# Side-chain swaps in a minibinder against lysozyme

Our target was a lysozyme from Pseudomonadota.

Target sequence: MASGIRTFGIDVSHWNGKVSWDVVLKPDAPVTVHFAYVKASQLYLGASGHAVHQKDSEFDENWAALKHHGLKRGAYHYCMPEFTAQDMADLFLSVYHPSKGDLLPTLDVEDEYVRAIQAGTKTRSQLVAQIVEFGKILVTATGHQPFLYIRKDIADFLGNPPEFAAFPLWLANYNHPPTPPVPKPWTAYTLWQYSEQGHLAGVPGNCDLDYLNGPPTLLDSFVI

Starting binder: QLFDFAKLTREDLALLNAVQAGNPALIEEAFDAIARATGGSPRGQAESIERVIKMVRQLARRSRHYKGALSMLPRVEARLAEVRAEQ

Computed backbone of the complex, before any changes:
């Protein structure tokens, strides 16, 4: 697909440190940020079998600042294969309280899903079912299917399950300007994380940079 | 492309998770699990911890969630030095 209009946004977590949103969003900033995603939560399994429920330490400040500035805001949960969809949803929704006008929540699926299969602790079928079930729980809670954030190589490794078509795609790919290759079953991305090494006044160090696949008004199609 | 986790033991993966979490108590649990799995062998423990340090550094090259976890490596390296001194 040829390049078209794209809308710039960012995503952050506590790993970015304290974000100065007044600086990021000042009217004369050289780059306009139209939306932001912020990390809400993650579960960790310890060696003894105990779970640690981690709220992102910057979530409340980031979430409130985005609302104060009137920016389209969304939250993501970093998914872990060791937990049920219900366990992850319970933590996520205890931290993140979606409201009308907020961007769709996001399921962040990364290398741990490859790791679980390579370690023999999960099958592809089990992990696909877990992701699908998490989506269903969020449909019940918010009325909307969440984004699935994923790289193409991970989607391919999971077998390009047709069930993933239910999720709007947030594709991570840093190597393929002008348009990233899209994994099946999708035919296009909705969000594209195109860099993790951006530099933006107000964000310490490297920043994740995103495009929406369309004009800023398209954001209104991906709100709760 | 995809990272290769196949050389990591179950106990190595527990330490990897604990480091990503930035949780000292989980890190200590994982050290204990490694000690038990290796029969207390200083060499076995050192090899386990070295694999995890290497994996954290590799993941941190392209994952922000692991780049921040680099701040926990001094604790892990201190344990490695302790284990090596027992040889």
């Amino acid at each position: 697909m040829a390049s078209g209009i794209r809308t710039f946004g960012i995503d952050v977590s506590h790993w970015n440190g304290k974000v100065s949103w007044d600086v990021v969003l000042k009217p004369d900033a050289p780059v306009t940020v139209h939306f932001a995603y912020v990390k809400a939560s993650q579960l960790y399994l310890g060696a003894s079998g105990h779970a640690v429920h981690q709220k992102d330490s910057e979530f409340d400040e980031n979430w409130a600042a985005l609302k104060h500035h009137g920016l389209k805001r969304g939250a993501y949960h970093y998914c872990m294969p060791e937990f049920t969809a219900q366990d992850m949803a319970d933590l996520f929704l205890s931290v993140y309280h979606p409201s009308k006008g907020d961007l769709l929540p996001t399921l962040d699926v990364e290398d741990e899903y490859v790791r679980a299969i390579q370690a023999g602790t999960k099958t592809r079928s089990q992990l696909v079912a877990q992701i699908v079930e998490f989506g269903k729980i969020l449909v019940t809670a918010t009325g909307h299917q969440p984004f699935l954030y994923i790289r193409k190589d991970i989607a391919d490794f999971l077998g390009n399950p047709p069930e993933f078509a239910a999720f709007p795609l947030w594709l991570a790919n840093y190597n393929h300007p002008p348009t990233p290759p899209v994994p099946k079953p999708w035919t296009a991305y909705t969000l594209w994380q195109y860099s993790e090494q951006g530099h933006l006044a107000g964000v310490p160090g490297n920043c994740d940079l995103d495009y929406l696949n369309g004009p800023p008004t398209l954001l209104d199609s991906f709100v709760i | 492309q995809l990272f290769d986790f196949a050389k990591l033991t179950r106990e190595d993966l527990a330490l990897l998770n604990a480091v990503q979490a930035g949780n000292p108590a989980l890190i200590e649990e994982a050290f204990d699990a490694i000690a038990r799995a290796t029969g207390g062998s200083p060499r076995g423990q050192a090899e386990s911890i070295e694999r995890v340090i290497k994996m954290v550094r590799q993941l941190a090259r392209r994952s922000r969630h692991y780049k921040g976890a680099l701040s926990m490596l001094p604790r892990v390296e201190a344990r490695l030095a302790e284990v090596r001194a027992e040889q």

None of these binders was made or tested; their structures and binding effects are all predictions.

## Threonine in place of Ala6

We begin with threonine in place of Ala6, a mutant predicted to outperform the starting design. In this binder loop, alanine had only grazed the target's Gln118, whereas threonine packed against it. The binder's Gln20 also gained a hydrogen bond to target Tyr44, though neither contact need have been the cause. This mutant became the template, the design on which further swaps were made.

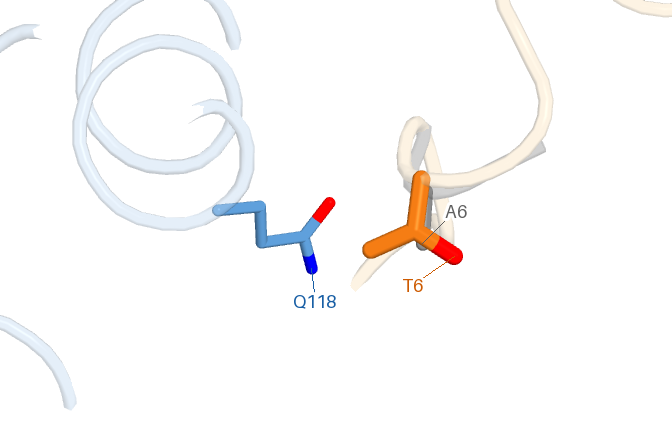
Threonine (orange) in place of Ala6 (gray), beside the target's Gln118 (blue). In every panel, a dashed line is a polar contact in that particular model; the text follows the consensus of the predictions, so the two can differ.

## Proline in place of Gly68

Proline in place of Gly68 made for a far worse predicted binder. Glycine, in the fourth helix, had just brushed the target's Trp15. Proline pressed against that ring, and the binder's His65 lost its packing with target Lys39. Proline lacks the backbone hydrogen that helices rely on, so strain, crowding or both may have been responsible. The template kept glycine.

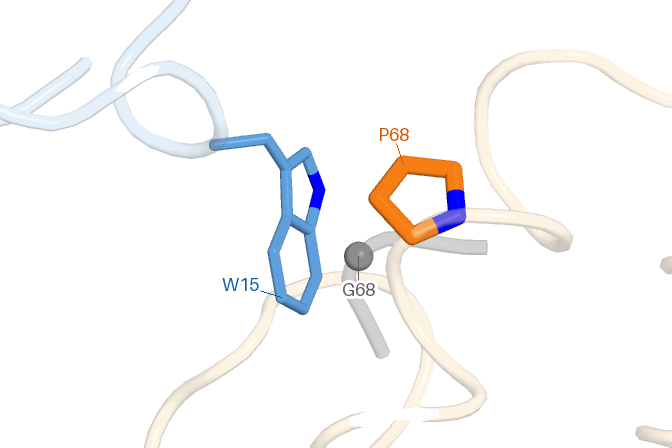
Proline in place of Gly68, beside the target's Trp15.

## Serine in place of Thr6

With serine in place of Thr6, recognition of the target was expected to continue much as before. Serine keeps threonine's hydroxyl but lacks its methyl group, and it scarcely reached the target's Gln118. Close packing there was apparently dispensable. Threonine stayed in the template.

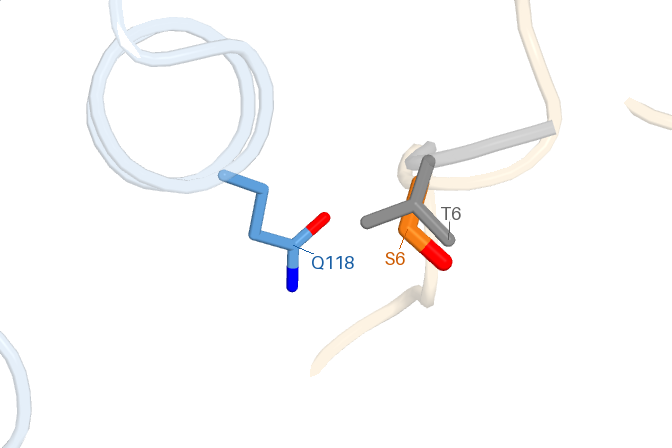
Serine in place of Thr6, near the target's Gln118.

## Tyrosine in place of Phe5

When the binder took on tyrosine in place of Phe5, its modelled engagement was preserved. This loop residue still lay against the target's Asp111 and Arg115, with its backbone bonded to Gln118. Tyrosine added a hydrogen bond to Asp111 and packing with target Val114 and Gln118, while the binder's Phe3 slipped off Asp111. The extra contacts brought no clear advantage, and the swap was not kept.

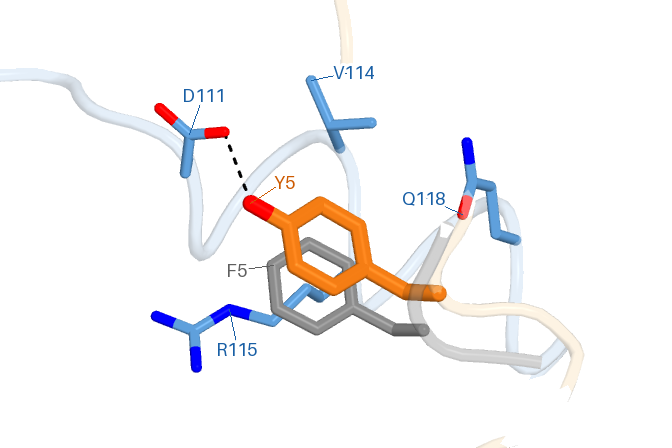
Tyrosine in place of Phe5, among the target's Asp111, Val114, Arg115 and Gln118.

## Aspartate in place of Tyr66

Next came aspartate in place of Tyr66, and this mutant was computed to underperform the template. From the fourth helix, tyrosine had hydrogen-bonded to the target's Glu112. Aspartate found no lasting partner, plausibly because it is short and shares the glutamate's negative charge. The binder's Gln20 also let go of target Gln42 and Tyr44. Tyrosine was retained.

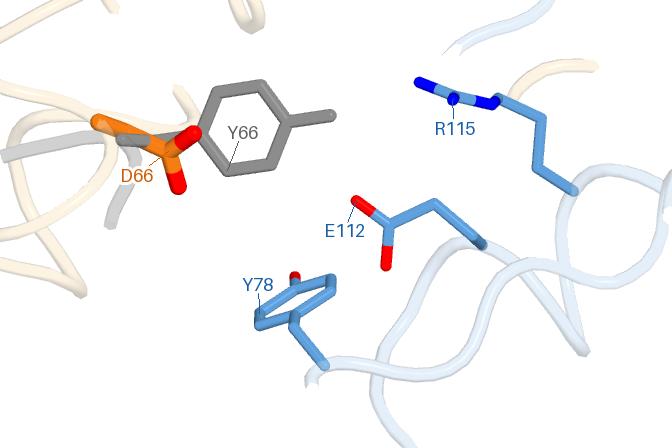
Aspartate in place of Tyr66, with the target's Tyr78, Glu112 and Arg115.

## Phenylalanine in place of Asn23

Phenylalanine in place of Asn23 made for a worse binder in the prediction. The loop asparagine had hardly met the target's Val52, while the ring packed against both Val52 and Gln54. Binder Gln20 lost its hydrogen bond to target Tyr44, but the contacts offered no clear explanation for the decline. The template stood.

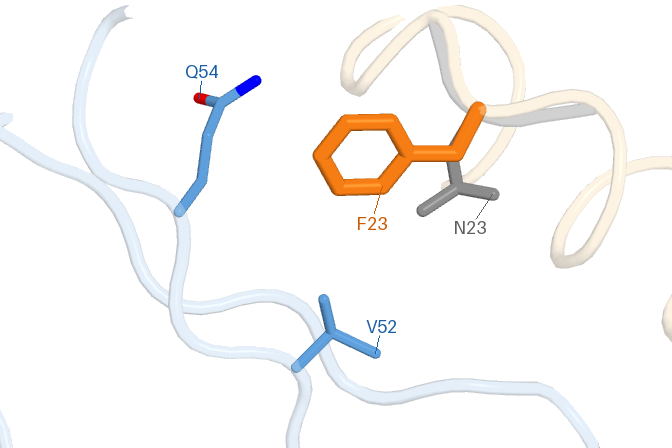
Phenylalanine in place of Asn23, beside the target's Val52 and Gln54.

## Leucine in place of Gly68

With leucine in place of Gly68, recognition was predicted to deteriorate. Leucine rested against the target's Trp15, which glycine had only skimmed, and the binder's distant Leu2 and Phe3 lost some packing. Now, leucine is comfortable in helices, so this suggested a shortage of room beside Trp15, with proline perhaps paying an extra backbone penalty. Glycine stayed.

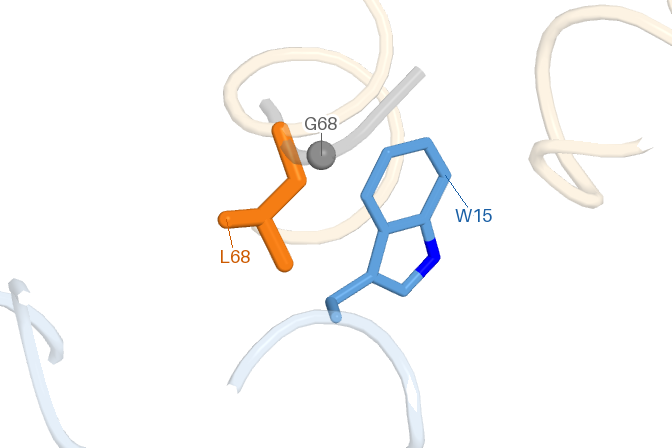
Leucine in place of Gly68, next to the target's Trp15.

## Tyrosine in place of Thr6

Given tyrosine in place of Thr6, the binder was expected to engage its target about as well as before. The large ring made only glancing contact with target Gln118, giving up threonine's packing. Notice that threonine, serine and tyrosine fared alike, and all have a hydroxyl that alanine lacks. Polarity may therefore have mattered more than fit. The template was unchanged.

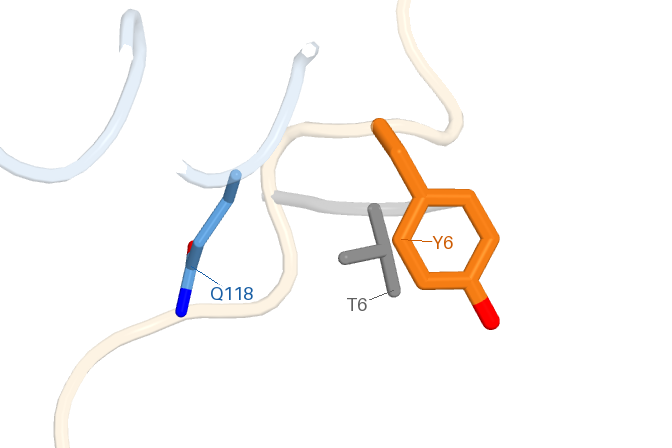
Tyrosine in place of Thr6, near the target's Gln118.

## Phenylalanine in place of Leu2

The mutant with phenylalanine in place of Leu2 fell short of the template in predicted binding. Leucine, in the opening loop, had nestled against the target's Val114, Asp153 and Phe157. Phenylalanine kept those partners and added Ile154, but the binder's Phe3, Gln20 and Glu29 each lost a contact. Despite gains around binder Ser63, the bulkier ring may have seated the binder less favorably. Leucine was kept.

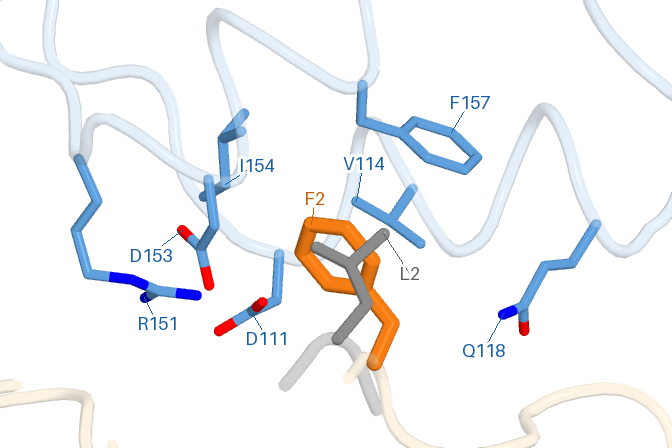
Phenylalanine in place of Leu2, with target residues including Val114, Asp153, Ile154 and Phe157.

## Glutamate in place of Gln1

Glutamate in place of Gln1 made for essentially unchanged predicted binding. Glutamine, at the tip of the chain, had lightly touched the target's Asp153, and the mutant formed a backbone hydrogen bond there. Such a bond may be worth little at a chain end, where residues tend to be mobile. The swap was not carried forward.

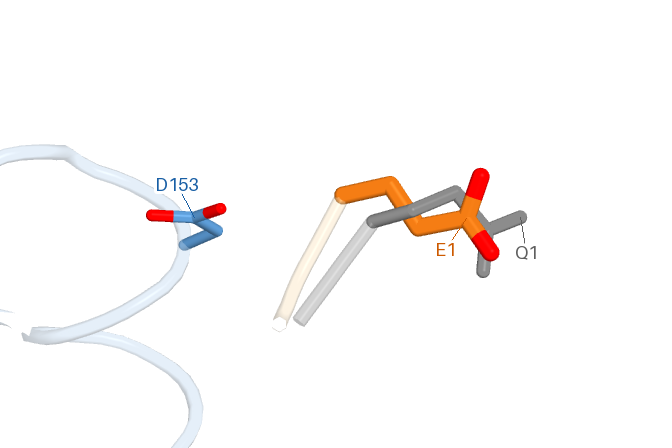
Glutamate in place of Gln1, beside the target's Asp153.

## Tyrosine in place of Arg64

With tyrosine in place of Arg64, computed recognition deteriorated. This fourth-helix arginine had formed salt bridges with the target's Asp11 and Asp208. Tyrosine still leaned on Asp208 and made a backbone hydrogen bond to target Glu196, but the bridges were gone. The likely cost was the loss of a positive charge facing an acidic patch. Arginine remained.

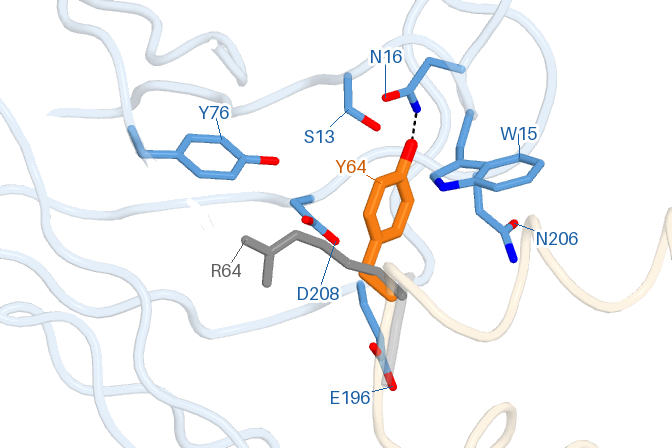
Tyrosine in place of Arg64, with target residues including Trp15, Glu196 and Asp208.

## Arginine in place of Phe3

When the binder took on arginine in place of Phe3, its predicted engagement held steady. The ring's packing against target Asp111 disappeared, and arginine formed no salt bridge in return. The loop's backbone hydrogen bond to target Gln118 survived, which may explain the tolerance. The template kept phenylalanine.

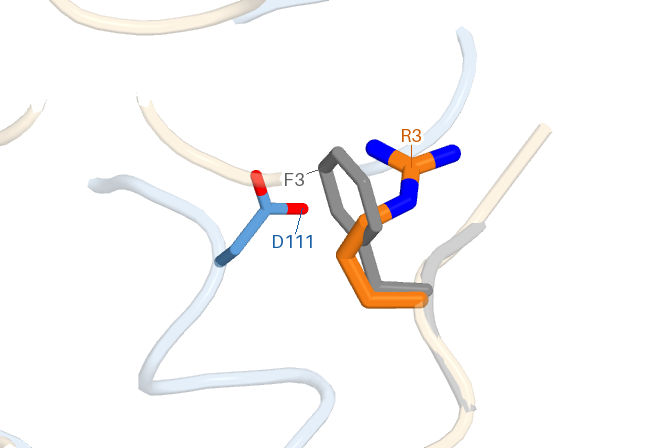
Arginine in place of Phe3, near the target's Asp111.

## Lysine in place of Arg64

Lysine in place of Arg64 gave a mutant predicted to perform like the template. Lysine reproduced the salt bridges to the target's Asp11 and Asp208, along with the packing against Asp208. Set beside the tyrosine result, this pointed to positive charge as the feature that mattered. The template stayed as it was.

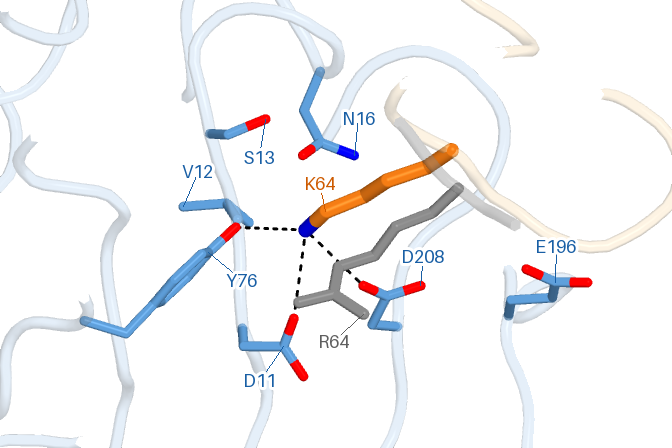
Lysine in place of Arg64, with target residues including Asp11 and Asp208.

## Valine in place of Leu13

Valine in place of Leu13 made for a better predicted binder. Both side chains packed from the first helix against the target's Arg115. Elsewhere, binder Asn17 gained a hydrogen bond to target Glu82 and binder Phe5 reached target Val114, although Gln20 lost its bond to target Tyr44. Perhaps the shorter side chain let its neighbors settle closer. This mutant became the new template.

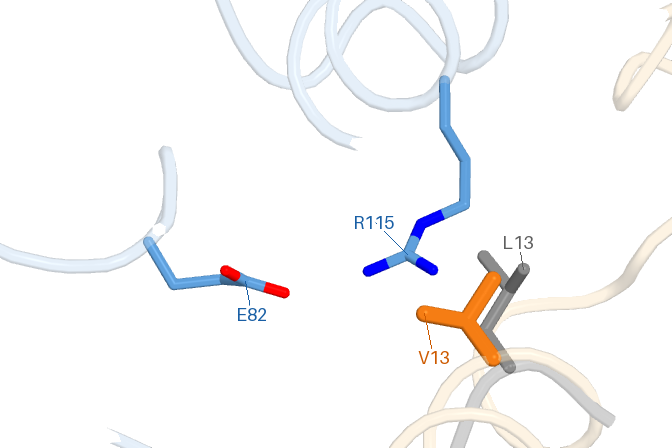
Valine in place of Leu13, with the target's Glu82 and Arg115.

## Phenylalanine in place of Gln1

With phenylalanine in place of Gln1, recognition was expected to stay about level. As with glutamate, a faint touch on the target's Asp153 became a backbone hydrogen bond. Amide, acid and aromatic ring all served similarly, suggesting that this side chain contributed little. Glutamine was retained.

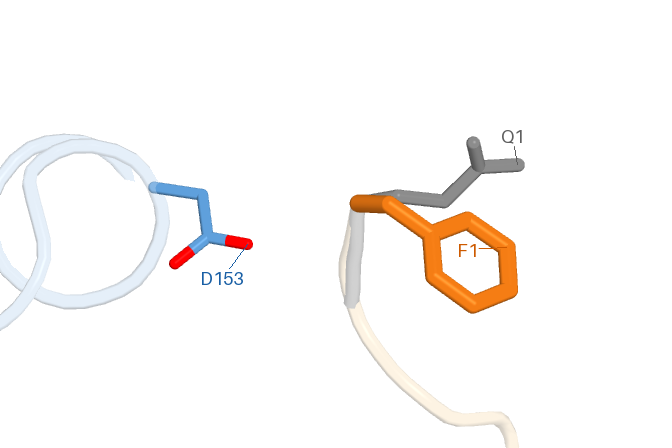
Phenylalanine in place of Gln1, beside the target's Asp153.

## Leucine in place of Ala14

Once the binder took on leucine in place of Ala14, its modelled engagement was preserved. Either residue sat in the first helix against the target's Ala47, and the larger one found no additional partner. The swap was not adopted.

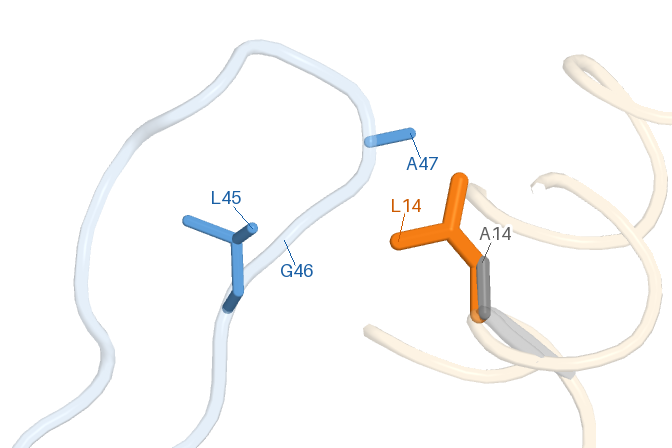
Leucine in place of Ala14, alongside the target's Leu45, Gly46 and Ala47.

## Threonine in place of Ala6 with valine in place of Leu13

The best design of the series carried these two swaps. It was predicted to bind far better than the start, with a confidently modelled interface.

Its sequence: QLFDFTKLTREDVALLNAVQAGNPALIEEAFDAIARATGGSPRGQAESIERVIKMVRQLARRSRHYKGALSMLPRVEARLAEVRAEQ

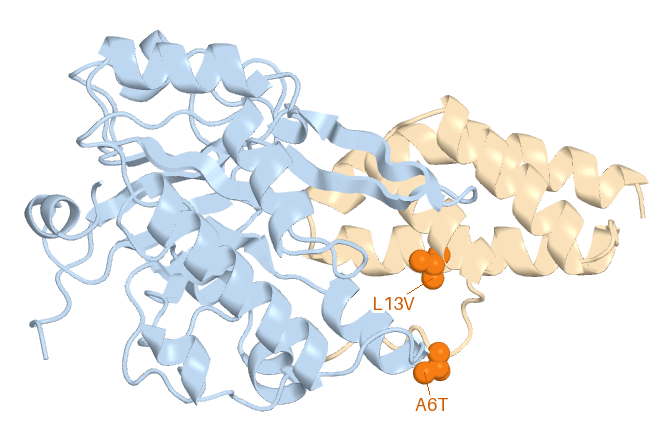
The whole complex, with the target pale blue, the binder pale orange, and the binder's Thr6 and Val13 as orange spheres.

So what did this target want? In the binder's opening loop, the predictions favored leucine at position 2 against target Val114 and Phe157, and a hydroxyl-bearing residue over alanine at 6. Either phenylalanine or tyrosine served at 5, and the backbone at 3 and 5 held target Gln118. In the first helix, they favored valine over leucine at 13, facing target Arg115. In the fourth, they favored a positive charge at 64 for the target's aspartates, tyrosine at 66 for its Glu112, and glycine at 68 beside its Trp15. The binder's Asn17, Gln20, Glu29 and His65 supplied further hydrogen bonds, though they were never varied.

Positions 1, 3 and 14 tolerated the swaps tried. The predictions argued against phenylalanine at 2 or 23, losing the charge at 64, aspartate at 66, and leucine or, above all, proline at 68.